# Editing a nanobody against a Bacteroidota T9SS protein

The target was a T9SS type A sorting domain-containing protein from Bacteroidota.

Target sequence: MFAKTKTTTFIDNLTVEVDDIVPSPLHVVLLSEDGKICCKTQKLISTASTSFCIEGLSELPYGVYTLQCIQGDEMVECKAVKRV

Starting nanobody, numbered sequentially along the chain: EVQLVESGGGLVQPGGSLRLSCAASGSISNENRWAWYRQAPGKGRELVAGINSKGRTKYADSVKGRFTISRDNAKNTLYLQMNSLRPEDTAVYYCAFYNISYGSDDLNLYWGQGTLVTVSS

Predicted starting complex, target first:
């Protein structure tokens, strides 16, 4: 599995690009710098999907976040920055 | 619900070694994974090492070759062997446990309370 944000910064939403996924539930977690869960969702992604969007992030404080994508026992994470 | 108990932190000289442990109890699913994170004063939490249910490991570049993550599935316990410790390894170390409840399609993330590791002369 490969997943990364399309851009390194976000305001209201995050677009996540995916590759090498399987037809299984994809768990998506957005963490604050202190590990607090800010958003948790599940996506049902087919092998034809190349991206998805996490919405509803406008009220998050500015700062650095960690996006985690978990599918089965595989995980990838990347950093994203909430900006003005 | 899952409860985590961390141990093994302490004060050690540069070049020394420590072994951290984290034991999980409660409703443990068949699909789970673990990680060690650390947080130095004034910094965010960073991944140190991760291990999946099949024992596949991942390490931060700053600890590769010095730290070894392992798990004992029979005891539901996570370990971190830390060798060749440096002052920059000083942090509170947290175990993270990802429990995927089969049939509910939910993922739960649990954090330990942290164990302090201080590397100082």
């Amino acid at each position: 599995m490969f997943a990364k944000t399309k851009t390194t910064t976000f305001i209201d939403n995050l677009t996540v690009e995916v590759d090498d996924i399987v037809p299984s539930p994809l768990h998506v977690v957005l963490l604050s710098e202190d590990g607090k869960i800010c958003c948790k969702t599940q996506k049902l992604i087919s092998t034809a999907s190349t991206s998805f969007c996490i919405e509803g992030l406008s009220e998050l404080p500015y700062g650095v976040y960690t996006l985690q994508c978990i599918q089965g026992d595989e995980m990838v994470e990347c950093k994203a920055v909430k900006r003005v | 619900e899952v409860q985590l108990v961390e141990s093994g932190g302490g004060l050690v000289q540069p070049g020394g070694s420590l072994r951290l442990s984290c034991a999980a109890s409660g409703s443990i699913s068949n699909e789970n994974r673990w990680a060690w994170y650390r947080q130095a004063p004034g910094k965010g939490r960073e991944l140190v090492a991760g291990i999946n249910s099949k024992g596949r490991t991942k390490y931060a570049d700053s600890v590769k070759g010095r730290f070894t993550i392992s798990r004992d599935n029979a005891k539901n316990t996570l370990y971190l062997q830390m060798n060749s410790l440096r002052p920059e390894d000083t942090a509170v170390y947290y175990c993270a446990f990802y429990n995927i409840s089969y049939g509910s399609d939910d993922l739960n993330l649990y954090w330990g309370q942290g164990t302090l590791v201080t590397v100082s002369s």

All structures and binding effects described here came from computation, and it would take experiments to confirm them.

## CDR1 and CDR3 contacts

The first mutant carried R33I in the binder's CDR1 loop, where the arginine had rested against the target's M75. This edit was predicted to boost binding greatly. Isoleucine kept the contact with M75 and also packed against target residues D73 and E74. In the binder's CDR2, K54 gained a salt bridge to the target's D73, and K58 gained a hydrogen bond to the backbone of M75. A compact, branched side chain probably fitted this surface better than a long, charged one, letting the neighboring loop settle in. R33I was carried forward.

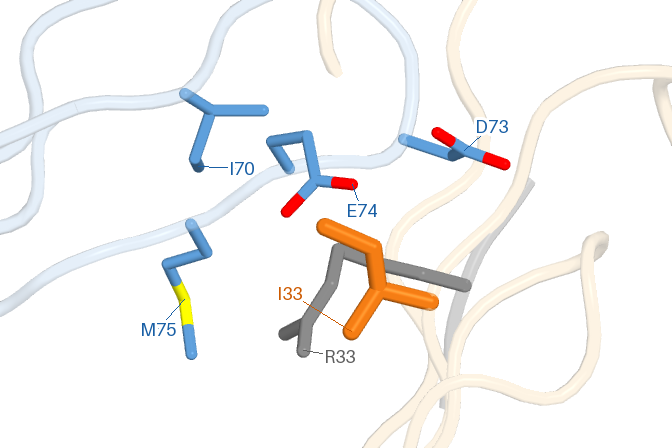
R33I beside target residues I70, D73, E74 and M75, with the old side chain in gray, the new one in orange and the target's residues in blue. The close-ups each come from a single predicted structure, whose polar contacts are dashed; the text follows the consensus of the predictions, so the two can differ.

Next came D105G in CDR3, replacing an aspartate that only grazed the target's H27 and Q42. The prediction was a boost in binding, making R33I/D105G the best design so far. The glycine's backbone formed a hydrogen bond to H27. Glycine allows backbone angles that other residues resist, so it may have let the loop reach that bond while giving up a side chain that did little.

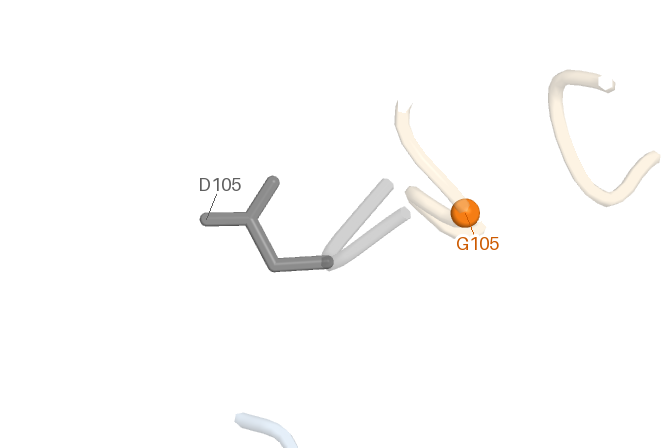
D105G, with the old binder laid onto the new pose and no target residue near enough to draw.

## Around the target's D73 and E74

R56N changed a CDR2 arginine that formed a salt bridge with the target's E74. Predicted binding stayed about the same, and the edit was not kept. The shorter, neutral asparagine hardly reached E74, which suggested that the bridge was worth little. Surface salt bridges often are, because both partners can interact with water instead.

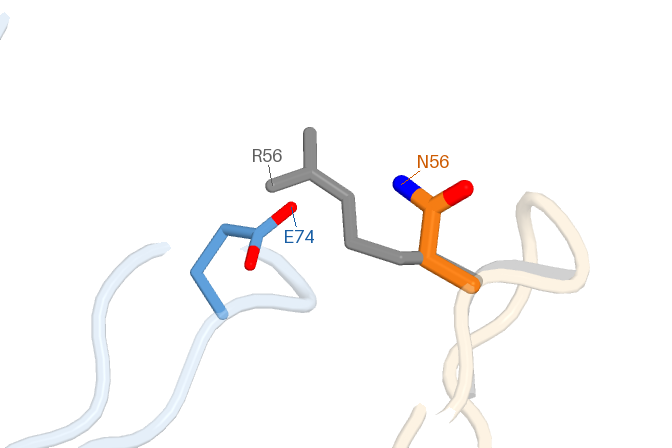
R56N beside the target's E74.

I33L swapped the CDR1 isoleucine, which lay against the target's D73, E74 and M75, for its isomer. The swap was predicted to diminish binding, so isoleucine stayed. Leucine packed only against M75. The binder's N52 also lost its hydrogen bonds to the target's E74 and D73 backbone, and the binder's Y98 lost its packing with M75. The two isomers are similarly hydrophobic, so shape was the likely difference: isoleucine branches nearer the backbone.

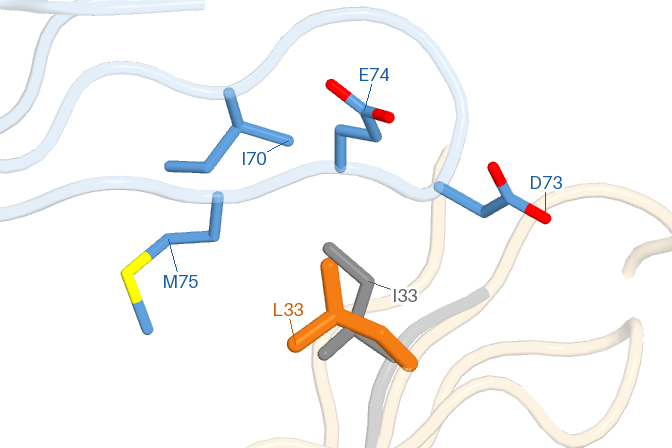
I33L with target residues I70, D73, E74 and M75.

In CDR2, N52H replaced the asparagine that packed against the target's D73 and hydrogen-bonded to its backbone and to E74. Diminished binding was predicted, and the edit was dropped. Histidine still touched D73, but it bonded to the backbone of the target's G72 and packed there too. New salt bridges joined binder R56 to target D73 and binder D106 to target K40. In CDR1, however, E31 came away from the target's G72, and I33 from D73 and E74. The larger ring may have disturbed that packing by more than the new charge pairs could repay.

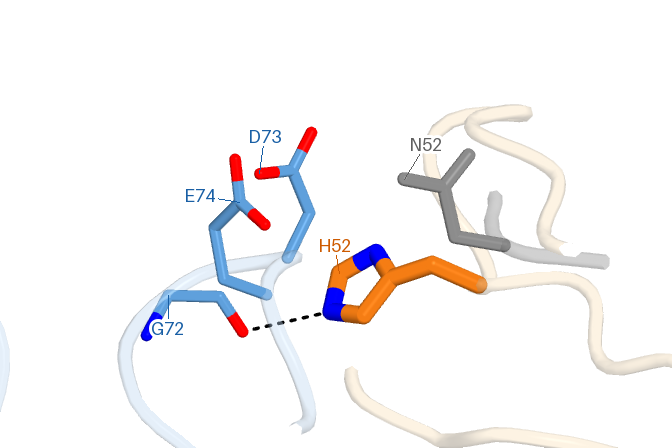
N52H with target residues G72, D73 and E74.

## CDR3 and the target's strands

Y98P edited a CDR3 tyrosine that hydrogen-bonded to the target's Q68 and lay across Q68, I70 and M75. It was predicted to diminish binding sharply and was set aside. The mutant could not be placed reliably on the target, so its contacts were unknown. Proline lacks both the aromatic ring and the hydroxyl, and it constrains the backbone; any of these could have mattered.

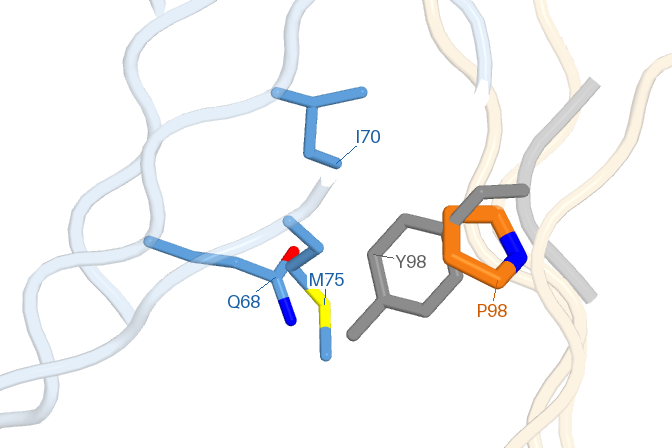
Y98P with target residues Q68, I70 and M75.

The double mutant I100K/L107E put charges into CDR3. The binder's I100 had only brushed the target's H27 and G72, whereas its L107 packed against H27 and I70 and made a backbone hydrogen bond to the target's K40. Together the edits greatly diminished predicted binding, and neither was kept. No trustworthy bound arrangement emerged. A glutamate against the hydrophobic I70 would plausibly be costly, but this mutant could not separate that effect from the lysine's.

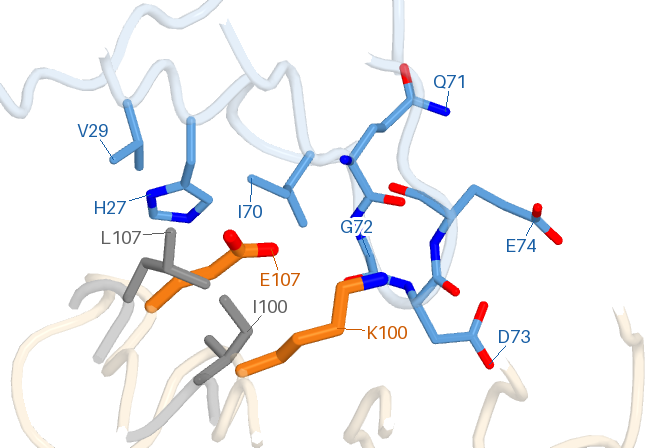
I100K/L107E laid onto the earlier design's pose, with target residues H27, V29, I70, Q71, G72, D73 and E74.

R56H/L107Y changed both the CDR2 arginine paired with the target's E74 and the CDR3 leucine resting on the target's H27 and I70. Binding was predicted to diminish steeply, leaving the best design so far unchanged. Yet histidine hydrogen-bonded to E74, and tyrosine kept the leucine's contacts while adding packing against target residues V29 and K40. The binder's S53 and K54 gained backbone hydrogen bonds to the target's D73, although its L109 came away from the target's I37. These contacts did not readily explain so large a loss, a reminder that touching more of a target need not mean fitting it better.

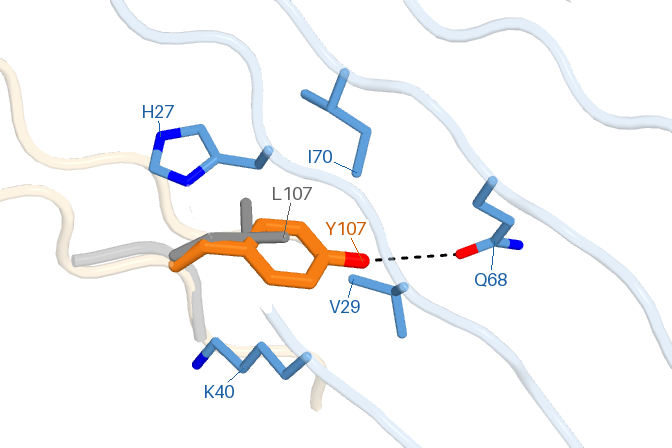
L107Y with target residues H27, V29, K40, Q68 and I70.

D106S removed a charge from CDR3, at an aspartate in only marginal contact with the target's H27 and Q42. The edit left predicted binding essentially unchanged and was not adopted. Serine skimmed the same residues, so neither side chain appeared to contribute much.

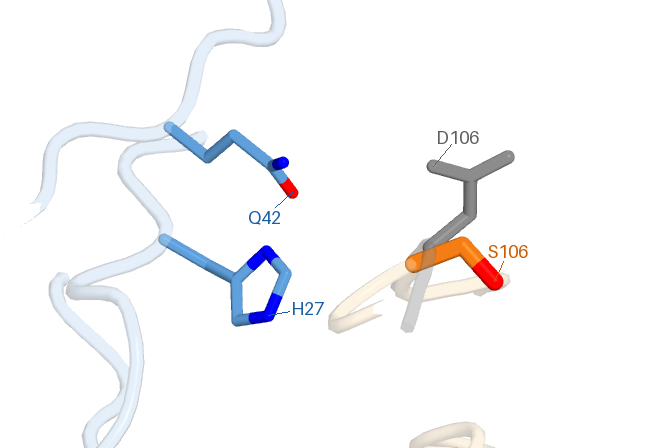
D106S beside the target's H27 and Q42.

With Y98E, glutamate replaced the binder tyrosine that covered the target's Q68, I70 and M75. Predicted binding was greatly diminished, and tyrosine was retained. As with proline, the complex could not be modelled with confidence. Glutamate does not restrict the backbone as proline does, so the simplest explanation for both results was the loss of the tyrosine's broad ring and its bond to Q68.

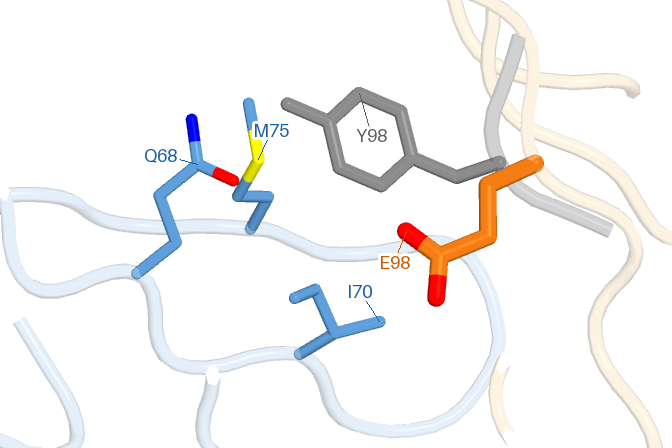
Y98E laid onto the earlier design's pose, with target residues Q68, I70 and M75.

I33V/L109Y shortened the CDR1 isoleucine that touched the target's D73, E74 and M75, and enlarged a CDR3 leucine that sat against the target's L31 and I37. This pair was predicted to diminish binding heavily and was discarded. Valine packed only against D73. The new tyrosine kept the leucine's partners and also packed against and hydrogen-bonded to the target's Q68, while the binder's Y98 lost its packing there. Valine may have been too small, or the new ring may have crowded Y98; the two effects could not be told apart.

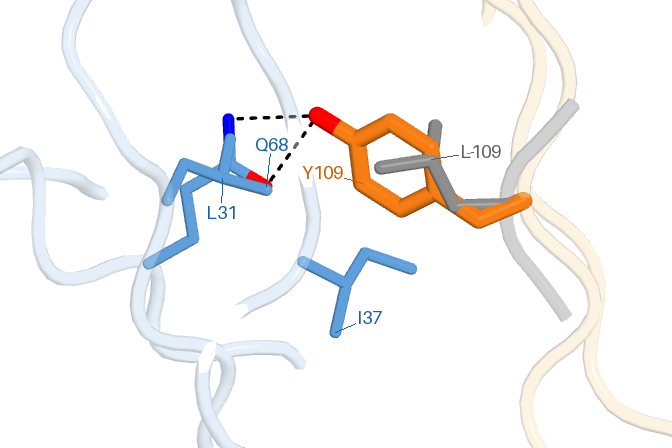
L109Y with target residues L31, I37 and Q68.

L107Q changed only the binder leucine that lay on the target's H27 and I70 and bonded through its backbone to K40. On its own, the edit was predicted to diminish binding greatly, so leucine stayed. There was no dependable model of the new contacts. Glutamine is near leucine in size but polar, which suggested that this site favored a hydrophobic side chain. The earlier mutant containing L107Y hinted that size and shape mattered too, though it carried a second edit.

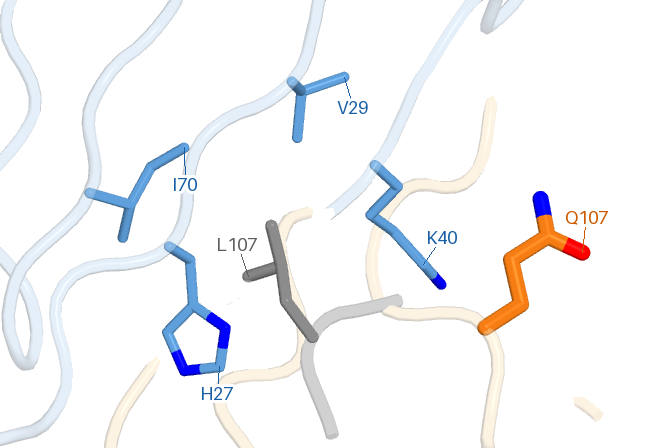
L107Q laid onto the earlier design's pose, with target residues H27, V29, K40 and I70.

## Across the three binding loops

E31I/Y102T combined an edit in CDR1, where glutamate rested on the target's G72, with one in CDR3, where tyrosine had no lasting contact with the target. The combination was predicted to boost binding, and both edits joined R33I/D105G in the best design so far. Isoleucine packed against the target's D73 as well as G72, while threonine found no steady partner. Removing a negative charge beside the acidic D73 and adding packing was a plausible explanation, but an indirect contribution from Y102T could not be excluded.

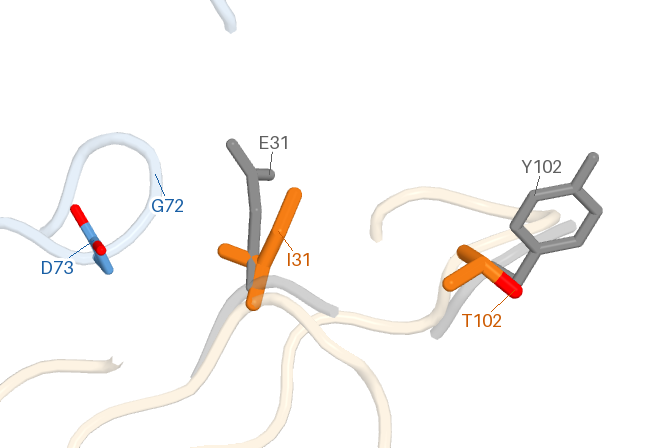
E31I/Y102T with target residues G72 and D73.

S104D added a negative charge at a CDR3 serine that made no consistent contact with the target. Little changed in predicted binding, and serine was kept. Aspartate did not engage the target either, probably leaving its charge to the surrounding water.

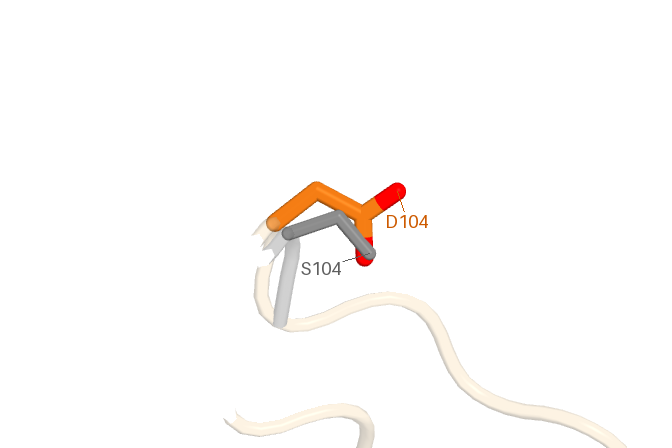
S104D, with no target residue close enough to draw.

Back in CDR2, K54S replaced the lysine that formed a salt bridge with the target's D73. Binding was predicted to hold about level, and the edit was not carried forward. Serine hydrogen-bonded to D73 through both its side chain and its backbone, while the binder's I33 lost its packing against the target's M75. The new bonds may have roughly offset what was lost.

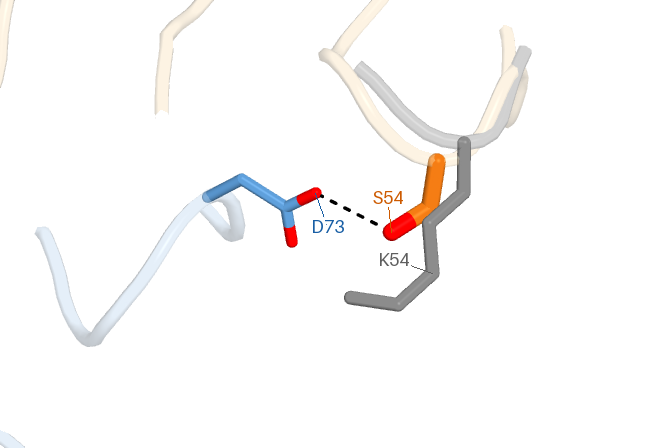
K54S beside the target's D73.

R56K exchanged one positive side chain for another at the CDR2 position paired with the target's E74. It made no appreciable difference to predicted binding, so arginine remained. Lysine preserved the salt bridge. Since asparagine had given up that bridge with a similar outcome, the position seemed fairly tolerant.

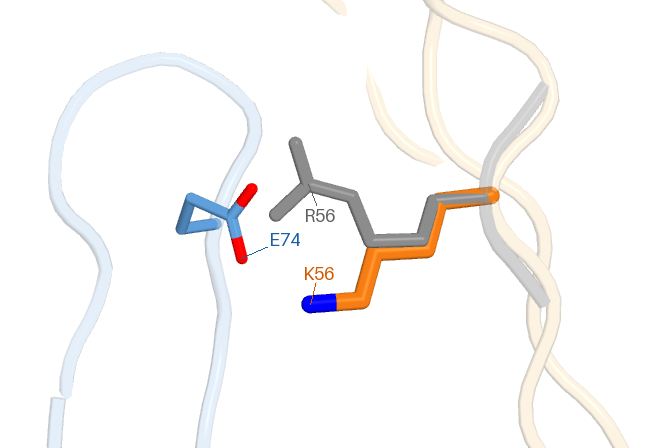
R56K beside the target's E74.

Y98D/L107G edited two CDR3 residues: the tyrosine over the target's Q68, I70 and M75, and the leucine against its H27 and I70. The mutant was predicted to diminish binding severely and was not kept. Its position on the target was too uncertain for contacts to be read. Both edits removed side chains that had covered I70, a likely cost given the single edits at these positions, though each one's share was unknown.

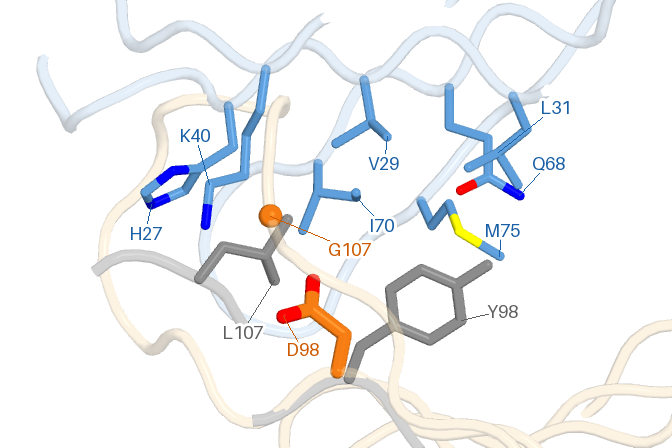
Y98D/L107G laid onto the earlier design's pose, with target residues H27, V29, L31, K40, Q68, I70 and M75.

## The whole interface

The best design overall carried E31I/R33I/Y102T/D105G, which together were predicted to boost binding greatly over the starting nanobody. Its interface was modelled with confidence.

Final sequence: EVQLVESGGGLVQPGGSLRLSCAASGSISNINIWAWYRQAPGKGRELVAGINSKGRTKYADSVKGRFTISRDNAKNTLYLQMNSLRPEDTAVYYCAFYNISTGSGDLNLYWGQGTLVTVSS

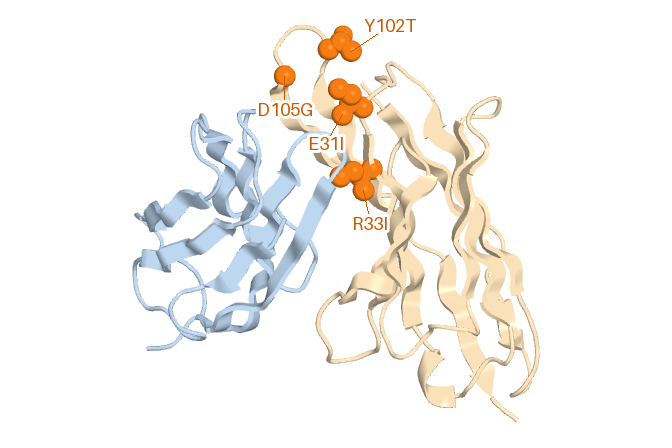
The whole final complex, with the target in pale blue, the binder in pale orange and the side chains that differ from the start as orange spheres.

Against this target, the predictions favored hydrophobic cover for the strand surface around I70. On the binder, that meant tyrosine at 98, offering both a ring and a hydrogen bond to the target's Q68, and leucine at 107. Along the target's G72 to M75, they favored isoleucine at binder position 33 over arginine or leucine, and a small hydrogen-bonding asparagine at 52 over histidine. Isoleucine at binder position 31 was favored in company with Y102T, and glycine at 105 allowed a backbone bond to the target's H27.

The binder's L109 covered the target's L31 and I37 in the final model. Framework residues Y37, Q39, R45, L47 and W111 also made contacts, but none was edited, so their importance was untested. Binder positions 54, 56, 104 and 106 accepted the single edits tried with little predicted effect.

The predictions argued against proline or acidic residues at binder position 98 and polar residues at 107. They also cautioned against tyrosine at 107 or 109 and valine at 33, though only from double mutants. Overall, they favored closely fitting side chains more than extra bulk or extra salt bridges.